# Side-chain swaps in a minibinder for a fungal glutathione S-transferase

The target is a putative glutathione S-transferase from Dikarya, possibly one domain of the protein. Its binding site combines loops with helical patches bearing aromatic, aliphatic and charged side chains.

Target sequence: MSLTIHHLHQSSSERVIWLCEELSLPYTLKTYDRVPLLAPEEYKALHPAATSPIIQDITDNGEEITLAESGACIEYISHRHASGRLFLPPTHRCYPDFLFWWHWVNGTFQPTLGRAMMARMAGLGEENLMVRLGAERMRRALAMLDERLRAEEWLAGEEFSVADVMLVFSLTTMRYFFAYGLGEFEGILGYLGRVGSREAYRRAMERADPGMELVLGADAPLGKSLM

Starting binder, 92 residues: MKTRVFEKVAVMSKLPIEEAEMLANYRLRKLIEMGFDKNEANFLFLRMIEVAAEGRPRAFETKSGDVVVIEPKEGGRVILTLMTREEYERLR

Co-folded model of the target and the binder:
Amino acid sequence: MSLTIHHLHQSSSERVIWLCEELSLPYTLKTYDRVPLLAPEEYKALHPAATSPIIQDITDNGEEITLAESGACIEYISHRHASGRLFLPPTHRCYPDFLFWWHWVNGTFQPTLGRAMMARMAGLGEENLMVRLGAERMRRALAMLDERLRAEEWLAGEEFSVADVMLVFSLTTMRYFFAYGLGEFEGILGYLGRVGSREAYRRAMERADPGMELVLGADAPLGKSLM
Amino acid sequence: MKTRVFEKVAVMSKLPIEEAEMLANYRLRKLIEMGFDKNEANFLFLRMIEVAAEGRPRAFETKSGDVVVIEPKEGGRVILTLMTREEYERLR
Repeated sequence: MSLTIHHLHQSSSERVIWLCEELSLPYTLKTYDRVPLLAPEEYKALHPAATSPIIQDITDNGEEITLAESGACIEYISHRHASGRLFLPPTHRCYPDFLFWWHWVNGTFQPTLGRAMMARMAGLGEENLMVRLGAERMRRALAMLDERLRAEEWLAGEEFSVADVMLVFSLTTMRYFFAYGLGEFEGILGYLGRVGSREAYRRAMERADPGMELVLGADAPLGKSLM
Repeated sequence: MKTRVFEKVAVMSKLPIEEAEMLANYRLRKLIEMGFDKNEANFLFLRMIEVAAEGRPRAFETKSGDVVVIEPKEGGRVILTLMTREEYERLR
């Protein structure tokens, strides 16, 4: 098997690079700059979804697999290349918590942030009921996450897992796109400090986007607006 | 003091997707020519879209210690001005 990661600058594909570094897996990295905001045509042509991440694997019988979706890529790599490492198995004490958080990040948290981002970019204000409902859902999501990360070292509990690999982009690099603050969430901030101390994470981020400042603190990039 | 005039997202939204992408490319290239690295340029470009949509100005300190000011103007235009910290403080 021969794994290739197609990484789009400042995108969810950093998750897959980080996974491979945590698993100590060999991989070929191909990097793509945005043109300038969106993915270039050569990246979009890799898969019908035209989204990030995209991986390719050459199986032992020579067939090429092209796969998209962060969760699918992470599951594929962990199970096919690493014997299920970093997934908590059904026999693990924390398996129900792992299931909830693993699915919550992609199915609830990221979409909640995406909706809030789109409302802001559309110029919708707090006079709009749907904006207020969305803001409340985002606040509740961050508060629940903060409480969890005050109580546990990692998202699924005592052990670092793919749930962390899925989560961290939404709290960090995504803030280049959707500038939101974490100043009231000391559990999340402590957690990001722990993430930033992982050598595999630092290697992955430097390989993904060399020289990019990591957004591991309370403020979005360039800090709060001076106005 | 260096000022660039950028057209708003609404003008781009009336264009075919390909033309809107070309205008986005041009605007981001101009930010890089002003001295922003690509990460700063991407961040600032998205803030210009928000300023155009919300109608509220923003200002940020860059890595070099200069200040970039993003202001809404008539017709949904947005003006981005790069200035020294001293120039910014004088205008506040």

The binder meets the site mainly through its second helix and second strand. All structures and binding effects here are model predictions, not experimental findings. Each variant swaps binder residues in the baseline, the best design so far.

## Phe43 to Met, Ala53 to Asp, Pro57 to Thr, Glu61 to Gln

Phe43 rests against target Tyr176, Ala179, Pro221 and Leu222. What happens with methionine there, alongside three other swaps?

The variant is predicted to bind much more weakly. Met43 loses target Ala179, and binder Arg47 loses its hydrogen bond to the target's Phe177 backbone. A flexible chain may fill this space less well than a ring, though no swap is isolated.

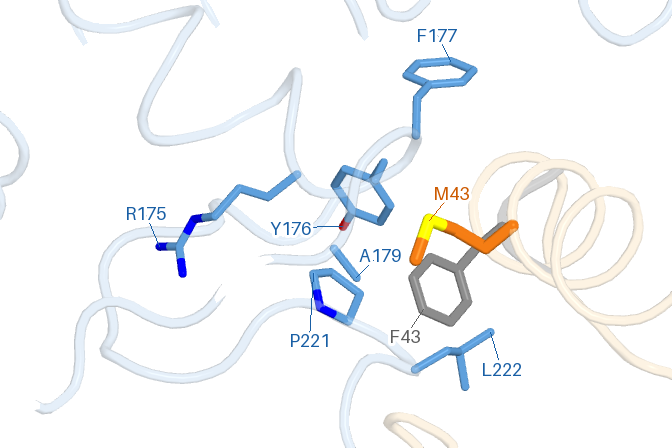
Phe43 to Met near target Tyr176 and Leu222, with the old side chain gray, the new one orange and target residues blue. Here and below, any dashes link polar atoms that lie close in one sampled model; the text follows the consensus of the predictions, so the two can differ.

## Glu21 to Gln, Ala53 to Ser, Arg58 to Tyr, Ala59 to Met

Arg58 touches target Ser225, while Ala59's backbone hydrogen-bonds to target Ser225 and Leu226. How does this strand take tyrosine and methionine?

Predicted binding is far weaker. No reliable bound arrangement emerges, so contacts cannot explain the result.

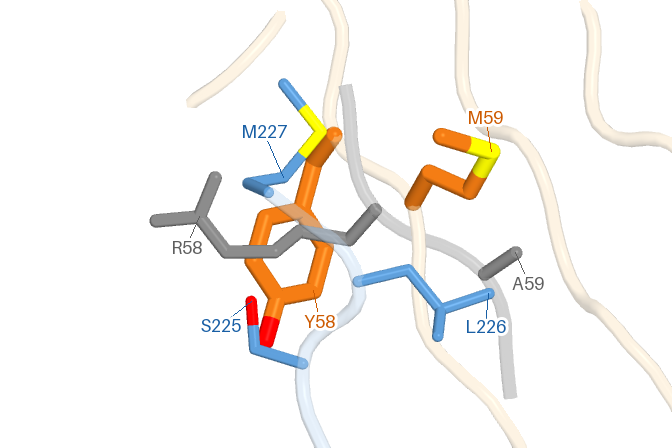
Ala59 to Met and Arg58 to Tyr beside target Ser225, Leu226 and Met227.

## Leu46 to Tyr, Glu50 to Gln, Arg85 to Phe

Leu46 contacts target Leu37, Met121 and Phe177, and Glu50 forms a salt bridge with target Arg120. What follows from enlarging one and neutralizing the other?

This design is expected to bind much more weakly. Tyr46 hydrogen-bonds to target Arg34 but leaves Leu37, and the salt bridge disappears. Neighboring contacts shift too, suggesting that the larger ring displaces the helix.

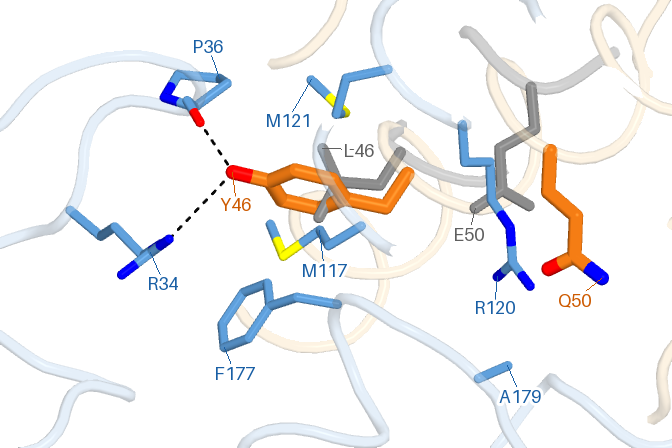
Leu46 to Tyr and Glu50 to Gln near target Arg34, Arg120 and Phe177.

## Lys38 to Asn, Leu46 to Val, Glu50 to Tyr, Arg58 to Phe

Lys38 and Glu50 pair with target Asp33 and Arg120. How do neutral replacements fare when Leu46 also shrinks?

The prediction is weaker binding. Asn38 and Tyr50 find hydrogen bonds to the target backbone, but both salt bridges go and Val46 misses target Leu37. Those losses may outweigh the gains.

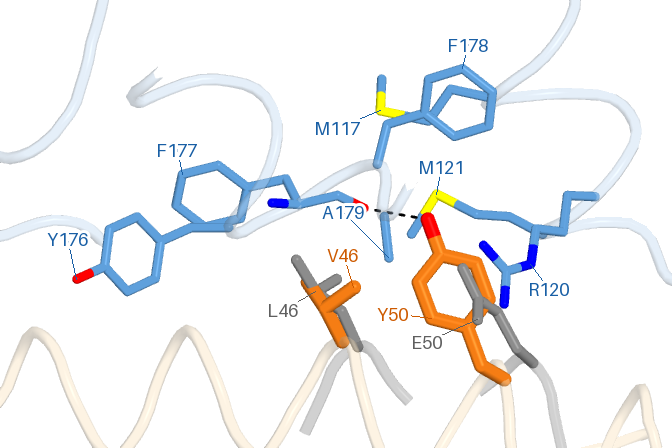
Glu50 to Tyr and Leu46 to Val facing target Arg120, Met121 and Phe177.

## Lys38 to Leu, Phe45 to Trp, Glu50 to Asp, Arg58 to Glu

Lys38 meets target His9 and Asp33, Phe45 meets Leu37, and Glu50 meets Arg120. What do leucine, a larger ring and a shorter acid bring?

Together, the four swaps are predicted to weaken binding. Trp45 and Asp50 keep their partners, but Leu38 has no stable contact. Its lost salt bridge is one plausible cause.

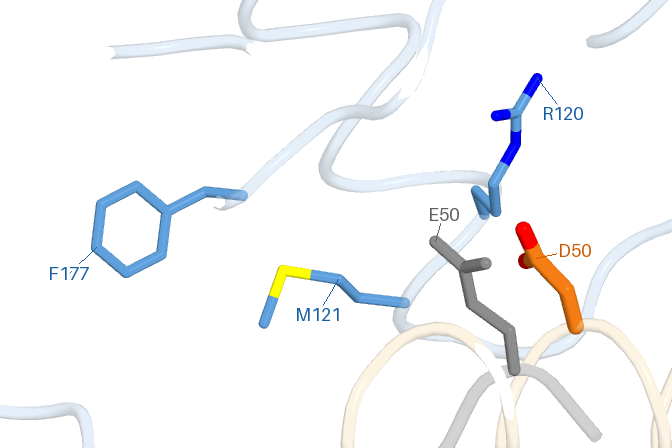
Glu50 to Asp beside target Arg120.

## Glu21 to Gln, Leu46 to Pro, Tyr88 to Glu

Glu21 touches target Leu38, Leu46 covers a hydrophobic patch, and Tyr88 leans on target Leu226. What if all three change?

The variant is modelled to bind more weakly. Gln21 gains hydrogen bonds to the target backbone, but Pro46 only grazes the patch and Glu88 disengages. Lost hydrophobic packing probably matters, and proline may distort the helix.

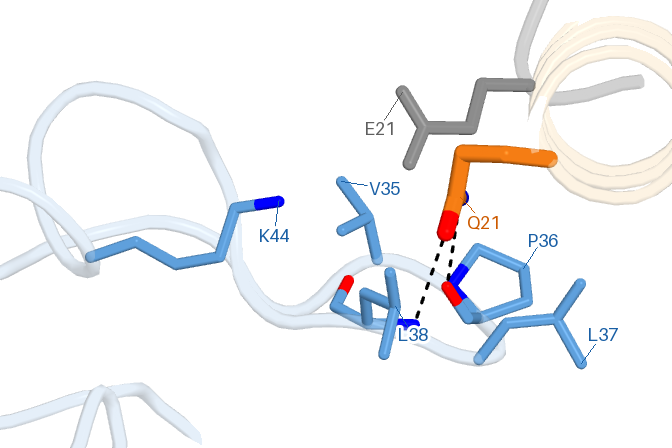
Glu21 to Gln near target Pro36 and Leu38.

## Phe43 to Tyr, Ala59 to Asn, Glu61 to Leu

Phe43 lies against target Pro221, Ala59 holds the target's terminal loop, and Glu61 brushes that loop. How do these replacements compare?

Computed binding is weaker. Tyr43 and Leu61 add hydrogen bonds to the target backbone, but Asn59 loses those to target Ser225 and Leu226. Looser strand pairing is a likely cost.

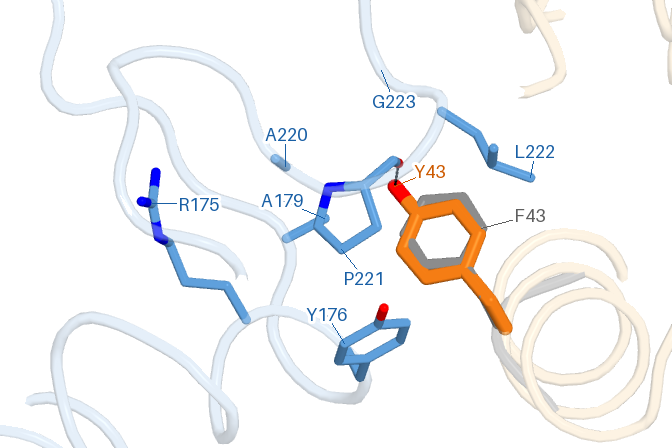
Phe43 to Tyr among target Tyr176, Ala179 and Pro221.

## Lys38 to Val, Asn39 to Pro, Asn42 to Ser, Phe43 to Tyr

Lys38 pairs with target Asp33, and both asparagines hydrogen-bond to target Gln10. What comes of changing this end of the second helix?

The design is predicted to bind far more weakly, with no dependable placement on the target. Removing several neighboring polar contacts could be responsible, but that is conjecture.

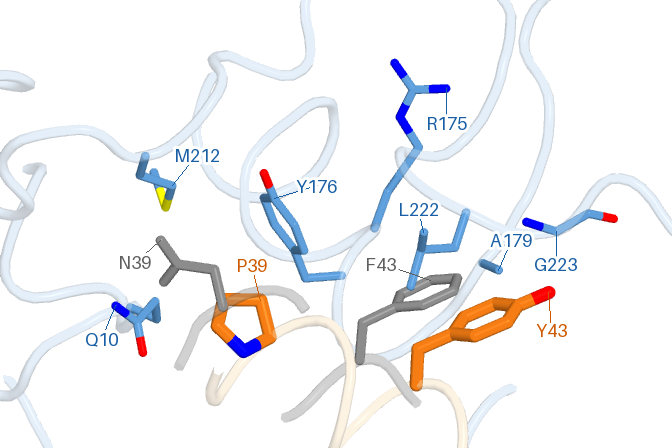
Phe43 to Tyr and Asn39 to Pro with target Gln10, Tyr176 and Met212.

## Asn25 to Lys, Asn39 to Ile, Glu54 to Met

Asn39 hydrogen-bonds to target His9 and Gln10 and touches Tyr176 and Met212. Asn25 contacts target Pro36, and Glu54 skims Arg120. What happens with lysine at 25 and nonpolar residues at 39 and 54?

This variant is predicted to bind more tightly, and all three swaps enter the baseline. Ile39 drops the hydrogen bonds but keeps target Tyr176 and Met212, Lys25 meets target Val35, and Met54 makes little contact. Isoleucine may suit its hydrophobic neighbors better, although the credit cannot be divided.

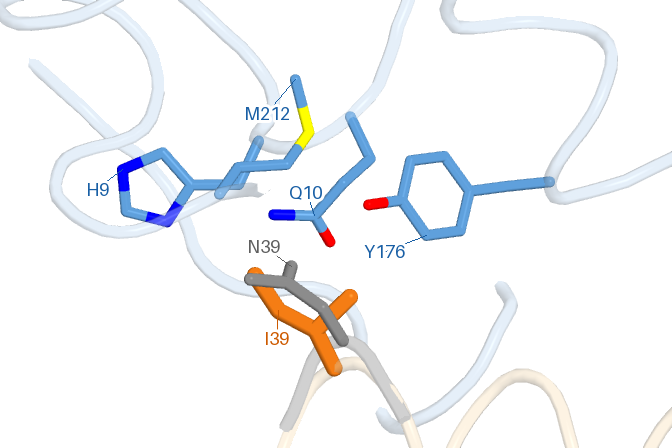
Asn39 to Ile among target His9, Gln10, Tyr176 and Met212.

## Ala24 to Gly, Arg58 to Met, Arg85 to His

In this baseline, Ala24 touches target Pro36 and Arg58 touches Ser225. What do glycine and methionine do there?

Binding is expected to be much weaker. Gly24 hardly reaches target Pro36, Met58 leaves Ser225, and His85 has no lasting contact. Glycine's flexibility may also destabilize the first helix.

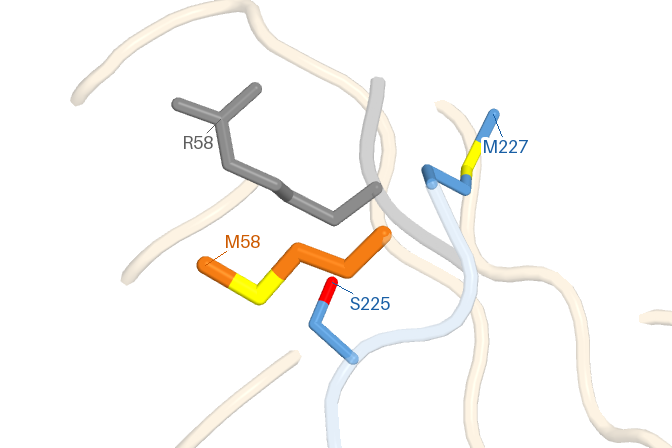
Arg58 to Met near target Ser225 and Met227.

## Leu44 to Tyr, Glu50 to Met, Ala59 to Tyr, Val69 to Met

Leu44 sits against target Leu222, and Ala59 against Met227. How does a variant with tyrosine at both positions fare?

It is predicted to bind far more weakly. Tyr44 only skims target Leu222, while Tyr59 keeps its backbone bond to target Leu226 but loses Ser225 and Met227. The rings may be too bulky for this loop.

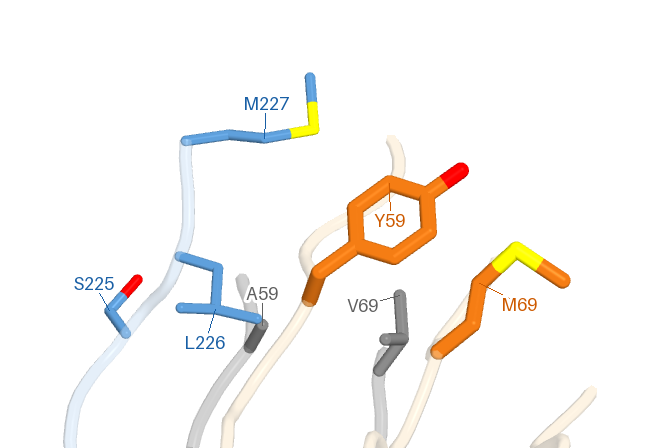
Ala59 to Tyr and Val69 to Met beside target Ser225, Leu226 and Met227.

## Phe43 to Val, Phe45 to Trp, Ala59 to Asp

Phe43 now contacts target Gln10, Tyr176 and Phe177. What if it shrinks while Phe45 grows and Ala59 becomes acidic?

Modelled binding weakens sharply, even though Asp59 adds hydrogen bonds to the target's terminal loop. Val43 loses target Gln10 and Phe177. Lost ring packing and the cost of stripping water from aspartate may both contribute.

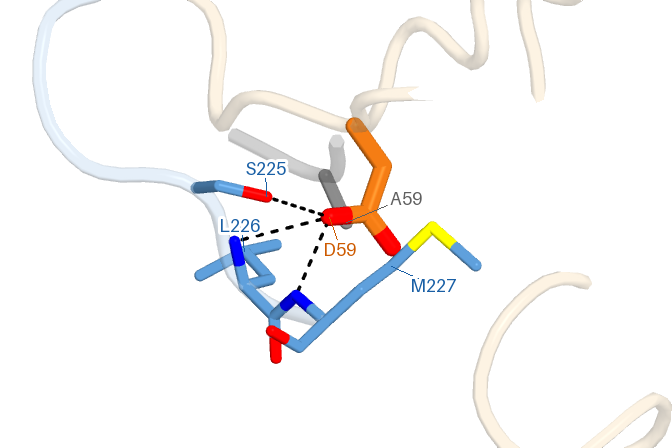
Ala59 to Asp against target Ser225, Leu226 and Met227.

## Leu28 to Phe, Glu40 to Asn, Arg47 to Phe, Pro57 to Gly

Arg47 hydrogen-bonds to the backbone of target Tyr176 and Phe177, and Pro57 touches target Met227. What results with phenylalanine and glycine in their places?

The variant is computed to bind much more weakly. Phe47 contacts target Ala179 and Leu222, but its ring cannot donate those bonds, and Gly57 loses its partner. Both losses plausibly loosen the interface.

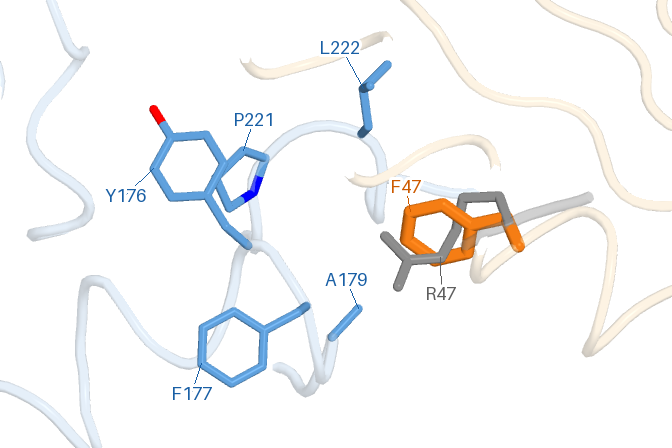
Arg47 to Phe near target Tyr176, Phe177, Ala179 and Leu222.

## Ala24 to Ser, Phe43 to Glu, Phe45 to Tyr, Arg47 to Pro

Phe43 and Arg47 both engage target Tyr176 and Phe177. How does that patch respond to glutamate and proline?

Far weaker binding is predicted, and the bound geometry is uncertain. A charge beside the aromatic patch and a mid-helix proline are reasonable suspects.

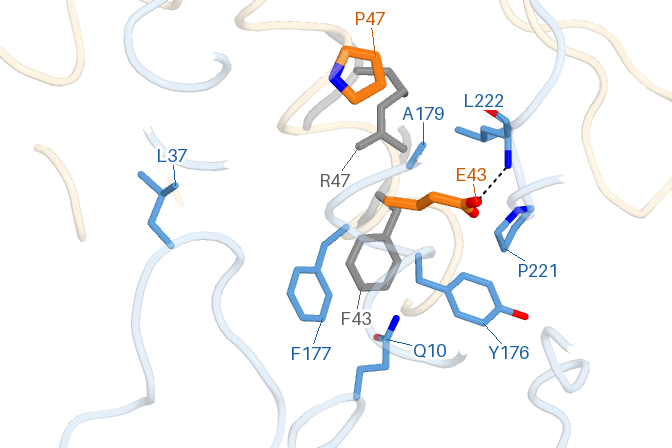
Phe43 to Glu and Arg47 to Pro with target Tyr176 and Phe177.

## Leu28 to Met, Asn42 to Gln, Phe45 to His, Arg85 to Ala

Leu28 and Asn42 touch target Pro36, Phe45 touches Leu37, and Arg85 grazes Leu226. What does this combination do?

It is predicted to bind more tightly and becomes the baseline. Gln42 trades a hydrogen bond to the target's Pro36 backbone for one to Gln10 and adds contact with Arg34. Met28 and His45 keep their partners, while Ala85 has none. Glutamine's longer reach may help, though it is not tested alone.

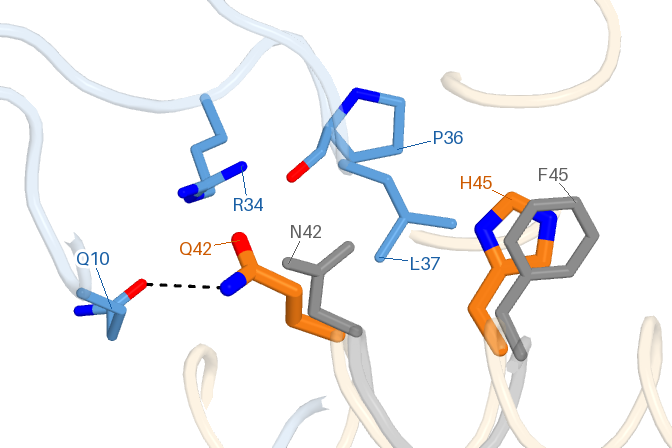
Asn42 to Gln and Phe45 to His near target Gln10, Arg34, Pro36 and Leu37.

## What this target wants from a binder

The best design overall carries Asn25 to Lys, Leu28 to Met, Asn39 to Ile, Asn42 to Gln, Phe45 to His, Glu54 to Met and Arg85 to Ala.

Final sequence: MKTRVFEKVAVMSKLPIEEAEMLAKYRMRKLIEMGFDKIEAQFLHLRMIEVAAMGRPRAFETKSGDVVVIEPKEGGRVILTLMTAEEYERLR

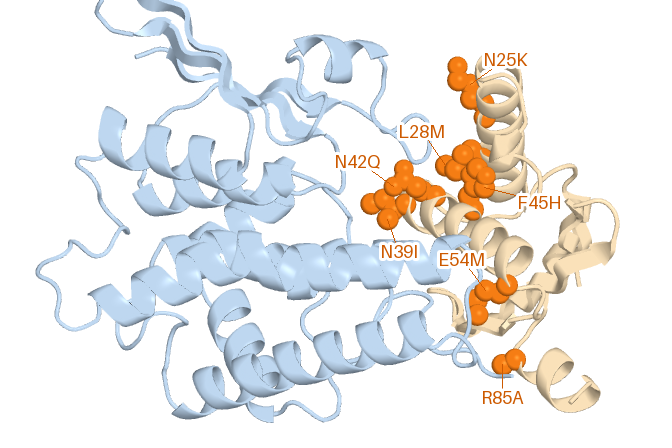
The final complex, with the target pale blue, the binder pale orange and changed side chains as orange spheres.

Because swaps come in groups, single-position preferences are inferences. On the binder's second helix, the predictions favor phenylalanine at 43 and leucine at 46 against the hydrophobic patch around target Phe177. They also favor arginine at 47 to bond with the target backbone, lysine at 38 opposite target Asp33, and glutamate at 50 beside target Arg120. Nonpolar isoleucine at 39, the longer amide at 42 and histidine at 45 belong to the favored combinations.

Along the target's terminal loop, the predictions favor keeping binder Pro57, Arg58 and a small Ala59 whose backbone pairs with the loop. They disfavor proline in the second helix, bulk at 59, and extra hydrogen bonds gained at the expense of hydrophobic packing.